Edits to a minibinder against a bacterial immunoglobulin-like domain

The starting design is a 90-residue minibinder that lays a short strand and two helices against a surface made mostly of beta strands. Its target is a bacterial spore germination immunoglobulin-like domain-containing protein from Propionibacteriales. Every structure and binding outcome described here comes from computational prediction, and none is measured.

Target sequence: MARIDYAFVADFAKVEPSGTLTVVGASWTFVTATEFPSAHRMAVAGRVRAALSEGAVELLIAVQGPNDSFRIEGGATLVSTDAAAPYGPDNAVGYLFALELTVPLLEEGLYEIFVDLPEHDEHRRLAFEARLPPA

Starting binder sequence: HPLHPSGNIKVPVNLNAPGYKGAILFIEYLKDLVKMLKEADEEEAEDLIELLEGLLKSFGKQLEDNDVPDKIKEMFEDAEKEFEEAVAAR

Modelled complex:
Amino acid sequence: MARIDYAFVADFAKVEPSGTLTVVGASWTFVTATEFPSAHRMAVAGRVRAALSEGAVELLIAVQGPNDSFRIEGGATLVSTDAAAPYGPDNAVGYLFALELTVPLLEEGLYEIFVDLPEHDEHRRLAFEARLPPA
Amino acid sequence: HPLHPSGNIKVPVNLNAPGYKGAILFIEYLKDLVKMLKEADEEEAEDLIELLEGLLKSFGKQLEDNDVPDKIKEMFEDAEKEFEEAVAAR
Repeated sequence: MARIDYAFVADFAKVEPSGTLTVVGASWTFVTATEFPSAHRMAVAGRVRAALSEGAVELLIAVQGPNDSFRIEGGATLVSTDAAAPYGPDNAVGYLFALELTVPLLEEGLYEIFVDLPEHDEHRRLAFEARLPPA
Repeated sequence: HPLHPSGNIKVPVNLNAPGYKGAILFIEYLKDLVKMLKEADEEEAEDLIELLEGLLKSFGKQLEDNDVPDKIKEMFEDAEKEFEEAVAAR
């Protein structure tokens, strides 16, 4: 059994060799683009919590533009490291992830990022707006 | 660090917007990615090439399946050519 413990958007994220997560500029609700279209660099990061016996966990990311303008899907395989230690009453192990994205900002509006564990029926929706600068 | 998730890239772009606006904007985005590739270091370039290959393949198939105007096909082919030239120049 695996579950998404948390997930969020950030300007930058990295899983350190020590097994910690380094993050810059996390959890914003909008971005400003001076023109459309633009290519927006960002990160999606978080932690999956699973029993050690799960081994590898498949993670799917989808980015969807406003008004069904586009959908881009990708995936990653999460593996536990030698540094992973069980914790909590269920002896779960944390699988950190930090995925860098280049998102097409085609127009103003609400963008959605879906984080899924398809083998475990786990789902997380993240969202942000893309906006022109204030006049 | 990978710039993007790898795997099955699907790009269902909305081709029904007036004047094919969605397709045009997406092609401009693809050209922006090629510009980034030309300036990228080797690690970043590897990630951008993987992303562009997936997007070009998936979007190209969508354009073929939907019989879009010649102008849109030409714009897409220009982006493909720019990508191929950028890869060859590295």

On the binder's strand, K10 forms a salt bridge with target E73, and just past the strand, binder N14 pairs its backbone with that of target S69. In the binder's first helix, Y29 nestles among target A39, V103 and P104 and hydrogen-bonds to the backbone of target T102. From the same helix, L25 rests against target P37 and L106, E28 against target P37, L33 against target T102, and M36 against target R41. The second helix contributes E44, in a salt bridge with target R41, and L55, which meets target I72.

1. Is Y29F, in the first helix, a gain-of-affinity substitution? No, predicted affinity falls sharply. Phenylalanine keeps the ring but lacks the hydroxyl that bonds to the backbone of target T102, and the variant cannot be placed reliably on the target. That hydrogen bond probably helps anchor the helix. The starting design remains the running best.

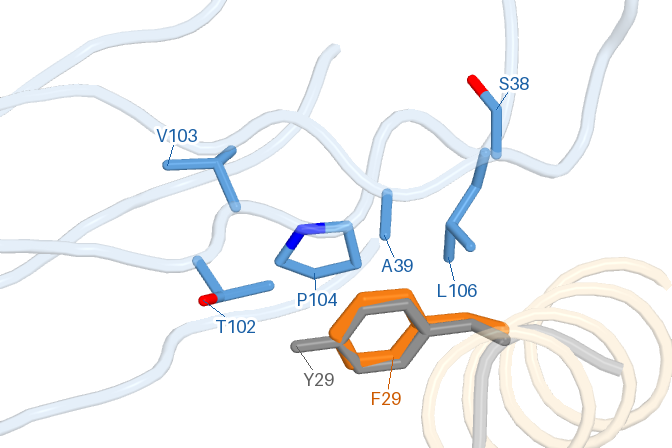
Y29F near target A39, T102, V103 and P104, with the old side chain in gray, the new one in orange and target residues in blue. Throughout, dashed lines are the polar contacts of just the one model drawn; the text goes by what most predictions agree on, which may be fewer bonds.

2. Is binding to the target enhanced by the V13S+N14Y variant? No, predicted binding is greatly diminished. At the end of the binder's strand, V13 grazes target S69 and F70, while binder N14 makes its backbone bond to target S69. With both replaced, no dependable binding arrangement emerges. Disturbed strand pairing is a plausible cause, though neither edit can be blamed alone.

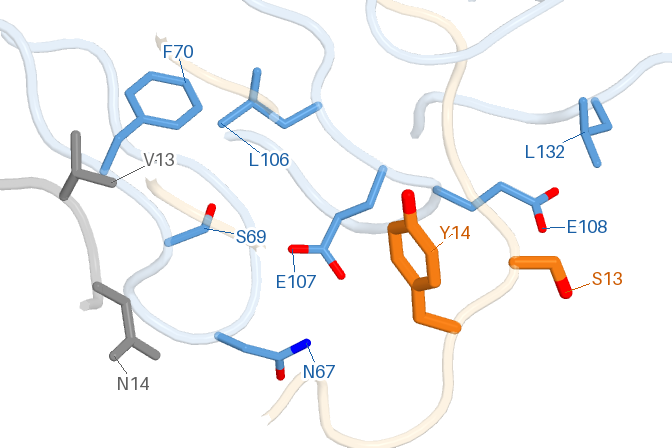
V13S+N14Y near target N67, S69, F70 and L106.

3. Would Y29E strengthen how the binder grips the target? No, the modelled grip is far weaker, and the binder's placement becomes uncertain. Glutamate removes the ring and would bring a charge to the nonpolar patch of target A39, V103 and P104. Together with Y29F, this suggests that the site favors a ring and a hydrogen-bond donor in one side chain.

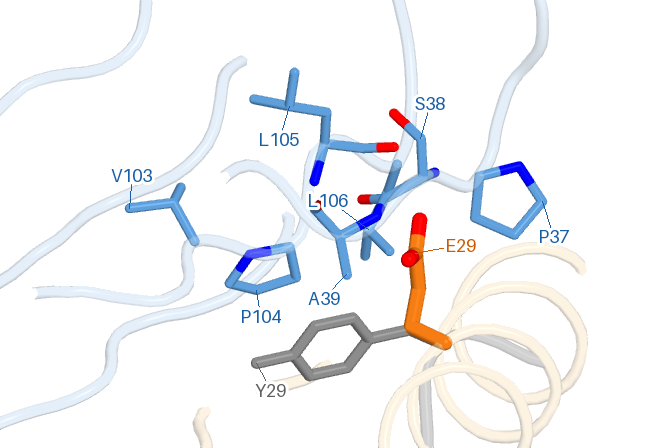
Y29E beside target A39, V103 and P104.

4. Would L3K+F26L be a gain or a loss for binding? A large predicted loss. Beforehand, L3 in the binder's opening loop brushes target E100 and L101, and F26 in its first helix brushes target P104 and L106. The variant has no trustworthy pose, and such light contacts do not explain so large a drop.

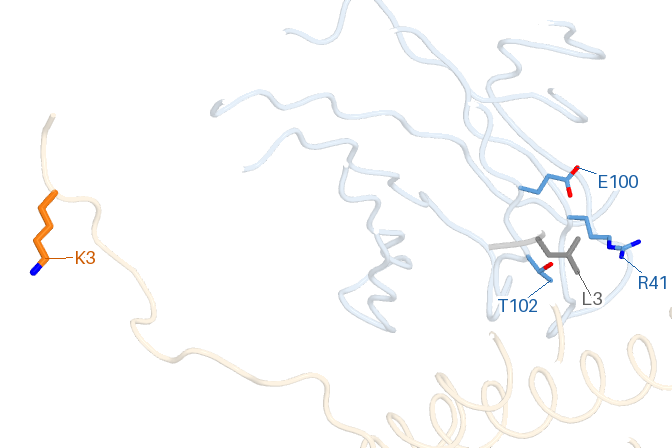
L3K with target R41, E100 and T102.

5. Any binding penalty from H4K+N66S? Yes, a penalty is predicted. Neither of these binder loop residues has a steady partner beforehand. Afterward, K4 skims target A76 and L99, while S66 still has none. Binder K10 even gains a backbone hydrogen bond with target E73, so the contacts leave the loss unexplained.

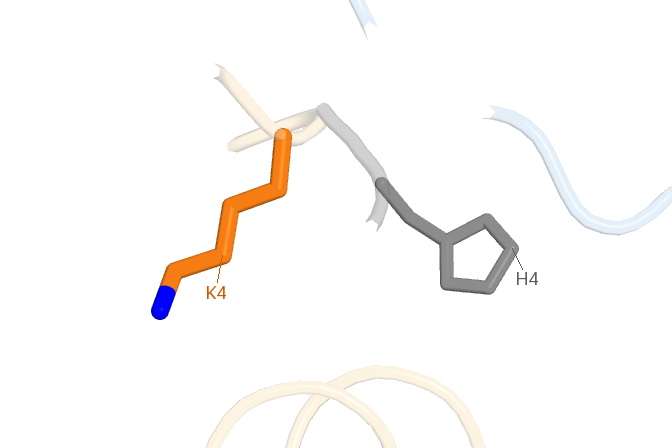
H4K in the binder's opening loop.

6. Does P5L+D32I bring a gain of affinity? Yes, computed affinity improves. In the opening loop, P5 only grazes target G74, whereas leucine settles against target I61, G74 and L101. Binder L3 also gains a backbone bond with target A98 and contact with target L99. Position 32 in the first helix stays in faint contact with target P37, S38 and A39. Better nonpolar packing by the loop may be responsible, but the edits are not tested apart. Both enter the running best.

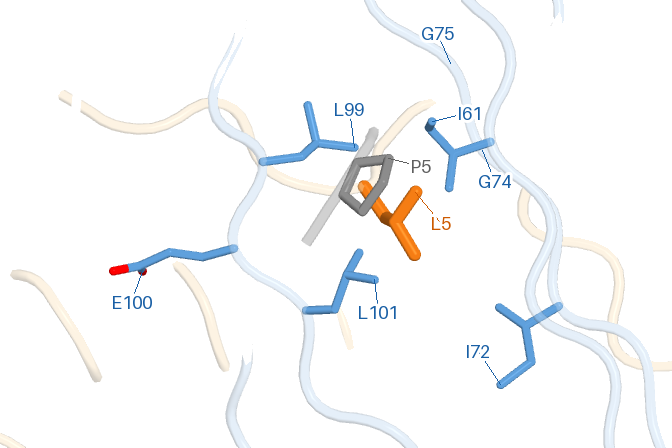
P5L with target I61, G74, L99 and L101.

7. Is binding enhanced by the H4F+E28Q variant? Yes, it is predicted to be enhanced. Loop residue H4 lies against target E100, while its replacement just reaches target G75. In the first helix, Q28 leans on target P37 as the glutamate does, but without the charge. Binder L3 loses its newly gained contacts and binder L5 loses target I61, so the contacts do not account for the gain. Both edits are carried forward.

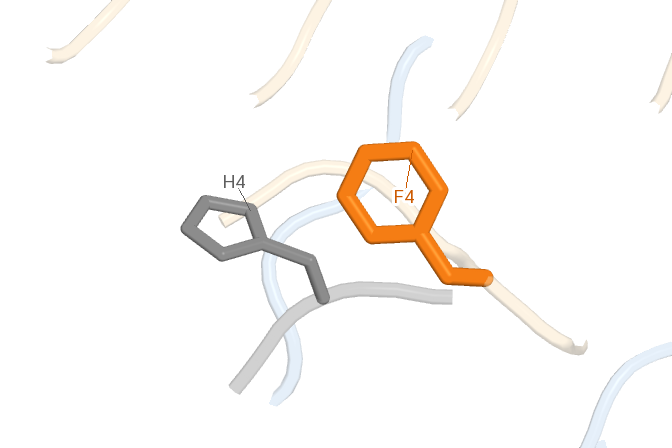
H4F in the binder's opening loop.

8. Would V13L strengthen the binder's grip? No, it weakens the predicted grip. The longer side chain turns a glancing contact with target F70 into a firm one, but neighboring binder P12 loses its backbone hydrogen bond with target R71. The extra bulk may pry the paired strands apart, and leucine generally suits a strand less well than valine.

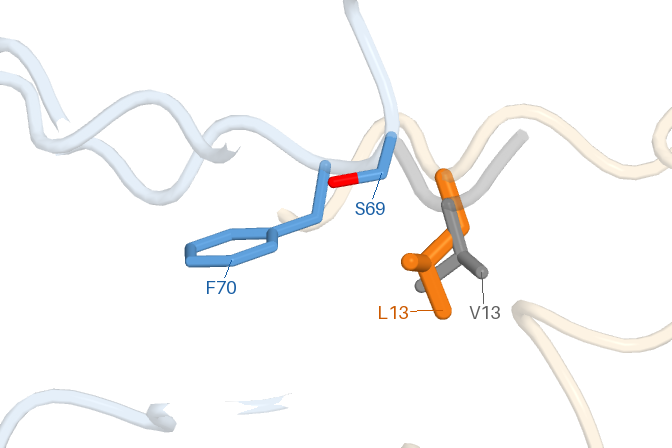
V13L beside target S69 and F70.

9. Would F4T+F26L be a gain or a loss for binding? A heavy loss is predicted. Binder position 4 gives up its slight contact with target G75. Binder F26 lightly meets target I72, P104 and L106, but leucine reaches only the last. The binder shifts, parting its V11 from target I72 and its N14 from target S69. F26L also appears in variant 4, which casts suspicion on it without isolating it.

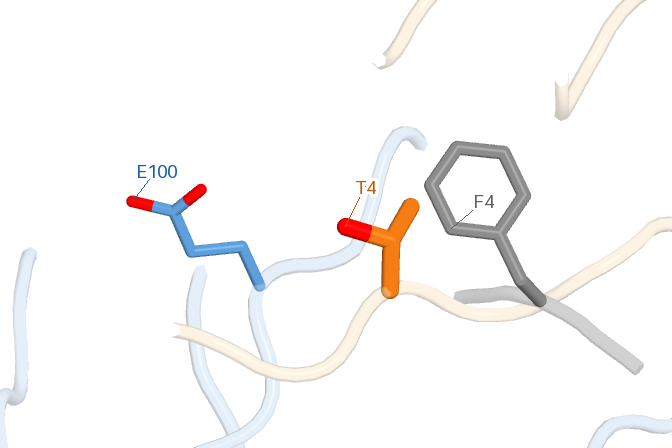
F4T with target E100.

10. Any binding penalty from G22Y? None; the prediction is a bonus. Glycine at this spot in the first helix scarcely reaches target L106. Tyrosine spans the gap to target S69 and E107 and hydrogen-bonds to the latter, apparently filling unused space. Binder N14 adds contact with target D68, including a bond to its backbone, and binder L3 regains target L99. G22Y joins the running best.

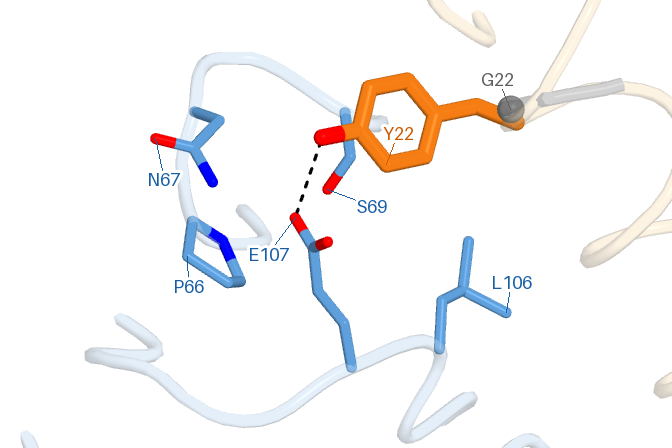
G22Y among target S69, L106 and E107.

11. Is L3P a gain-of-affinity substitution? No, expected affinity is about the same. Proline gives up the leucine's contact with target L99 but keeps the loop's backbone bond with target E100, a residue that binder F4 now leans against. These changes may offset one another, and the running best keeps L3.

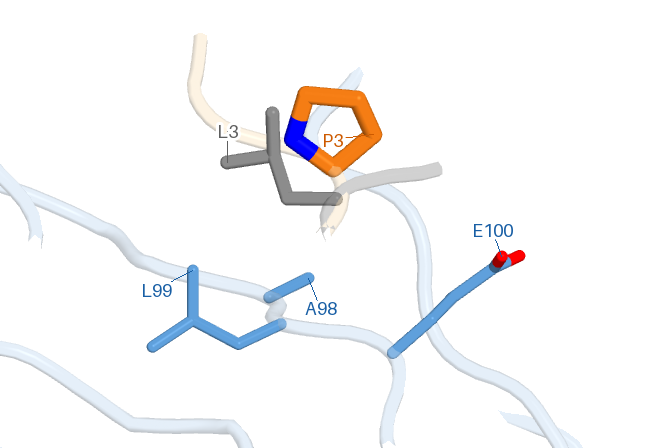
L3P alongside target A98, L99 and E100.

12. Is binding enhanced by the L33F+L55A variant? No, modelled binding is much diminished. In the running best, L33 lightly touches target A39 and T102, and L55 lightly touches target I72. Phenylalanine presses more closely on target T102, while alanine has no steady target contact. With one edit in each of these two helices, the binder's own packing may suffer, but the contacts do not settle the cause.

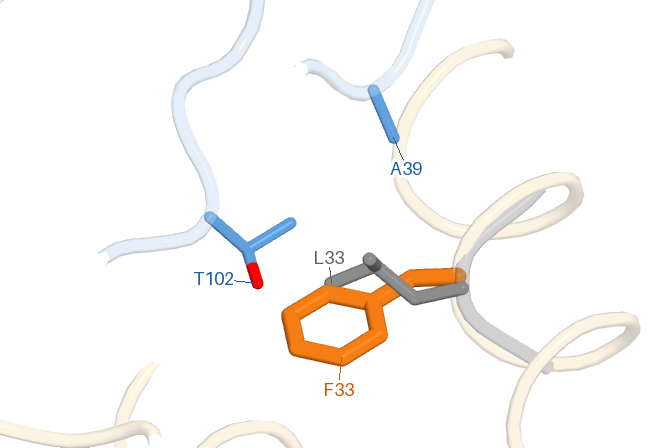
L33F near target A39 and T102.

13. Would L5R+F26G strengthen how the binder grips the target? No, the computed grip weakens severely. Binder L5 sits against target I61, G74 and L101, whereas arginine only skims target E73 and G74. Glycine removes the contact between binder F26 and target P104, and it tends to loosen helices. The binder shifts, gaining first-helix contacts with target S38 and T102 but losing backbone bonds to target S69 and R71. The loss of either nonpolar side chain could contribute.

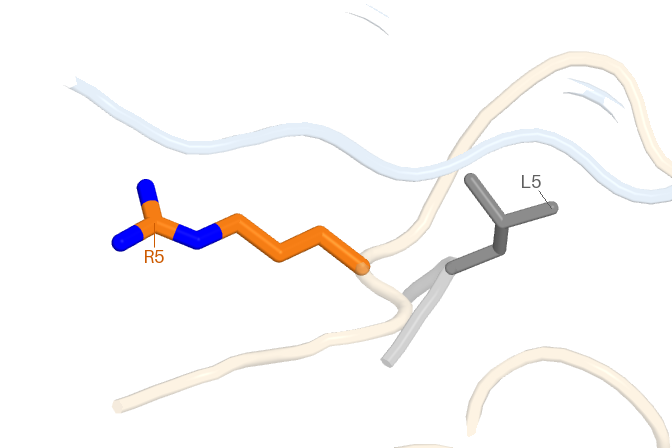
L5R in the binder's opening loop.

14. Would L3F be a gain or a loss for binding? Neither one, by prediction. The leucine contacts target L99 and shares a backbone bond with target E100, while phenylalanine only brushes target E100, L101 and T102. Binder N14 also eases away from target D68. These contacts seem to matter little, and the edit is not kept.

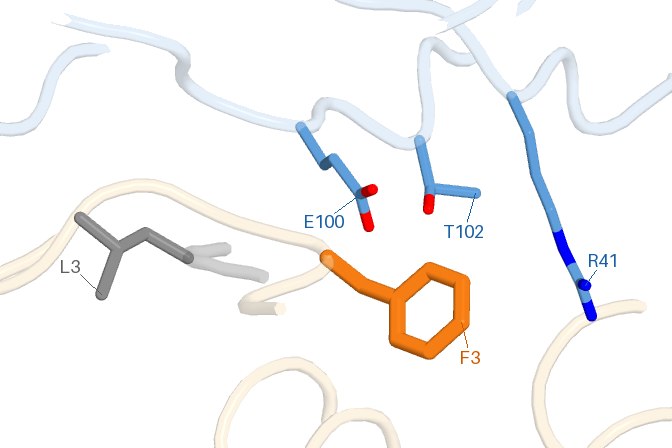
L3F with target R41, E100 and T102.

15. Any binding penalty from P12S? None; predicted binding improves. Serine keeps this strand position's backbone bond with target R71, although the proline's packing against that residue is lost. Proline restricts the backbone and lacks an amide hydrogen, so serine may let the strand take a more regular shape. P12S enters the running best.

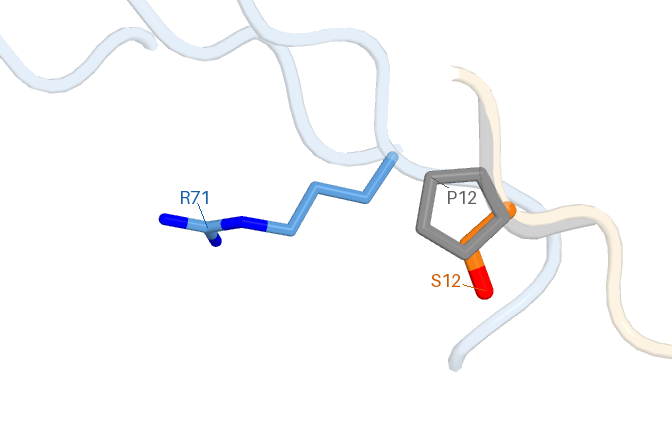
P12S beside target R71.

16. Is L3K a gain-of-affinity substitution? No, predicted affinity is essentially unchanged, and the binder keeps L3. Close contact with target L99 gives way to faint contact with target G75 and L99. This tolerance points toward F26L as the trouble in variant 4, although the surrounding design now differs.

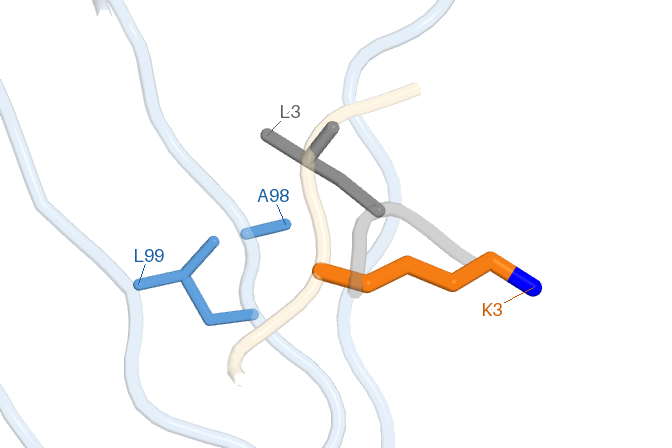
L3K near target A98 and L99.

17. Is binding enhanced by the F4Y+D47K variant? No, computed binding is essentially unaltered. Either ring at loop position 4 only grazes target E100, with tyrosine also brushing target L99. In the second helix, D47K turns a like-charge approach to target E100 into a salt bridge. However, binder E44 now sits near that same negative charge, which may cancel the benefit. Neither edit is kept.

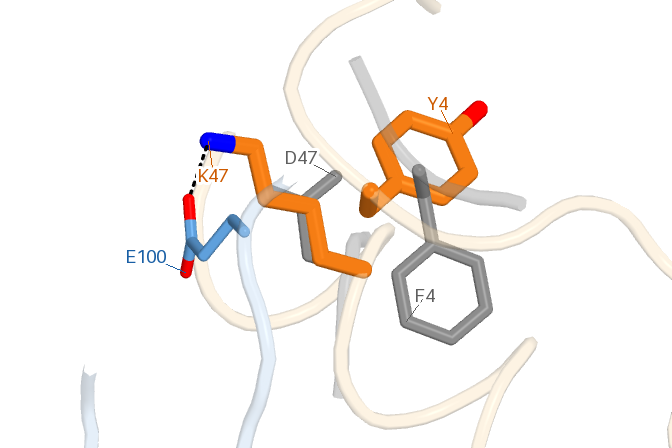
F4Y+D47K with target E100.

18. Would M36R strengthen the binder's grip? No, predicted binding stays roughly where it is. Methionine in the first helix lies along target R41. Arginine instead meets target A39 and hydrogen-bonds to its backbone, in what looks like an even trade. The running best keeps M36.

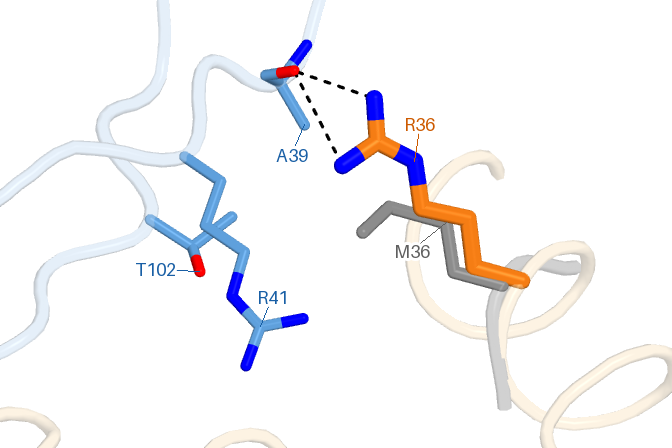
M36R with target A39, R41 and T102.

19. Would L5F be a gain or a loss for binding? Neither is predicted, and the leucine stays. Binder L5 fits against target I61, G74, G75 and L99, whereas phenylalanine only skims target G75. The contacts do not explain why giving up this packing costs so little.

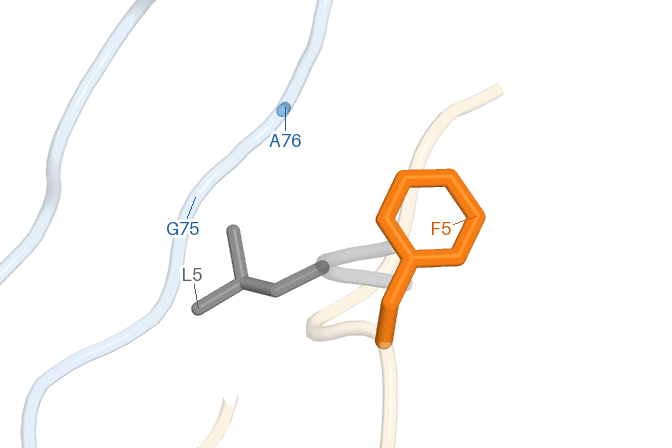
L5F near target G75 and A76.

The best design overall is variant 15, which carries H4F+P5L+P12S+G22Y+E28Q+D32I. It is predicted to bind far better than the starting design, and its interface is modelled with confidence.

Final binder sequence: HPLFLSGNIKVSVNLNAPGYKYAILFIQYLKILVKMLKEADEEEAEDLIELLEGLLKSFGKQLEDNDVPDKIKEMFEDAEKEFEEAVAAR

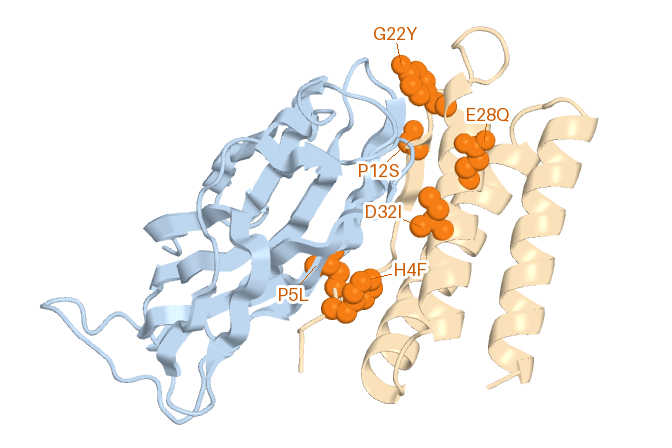
The whole final complex, with the target in pale blue, the binder in pale orange and side chains that differ from the start as orange spheres.

Against this target, the predictions favor a first helix rich in aromatic side chains. Binder Y29 covers target A39, V103 and P104 while bonding to the backbone of target T102, and neither phenylalanine nor glutamate can stand in for it. Binder Y22 reaches target S69 and E107. Binder F26 meets target I72 and P104, and every variant that shrinks it fares far worse, though always alongside another edit. Binder L25, Q28 and I32 surround target P37 with uncharged side chains.

They also favor intact backbone pairing from binder K10, S12 and N14 to target E73, R71 and S69, with serine preferred to proline at binder position 12 and valine to leucine at 13. In the opening loop, leucine or phenylalanine suits position 5, while position 3 accepts varied side chains. The best design retains E44 opposite target R41 and L55 opposite target I72.

The changes to avoid, by these predictions, are stripping the hydroxyl from binder Y29, shrinking binder F26, crowding the end of the strand, and combining L33F with L55A. An added salt bridge or hydrogen bond does not by itself ensure better predicted binding.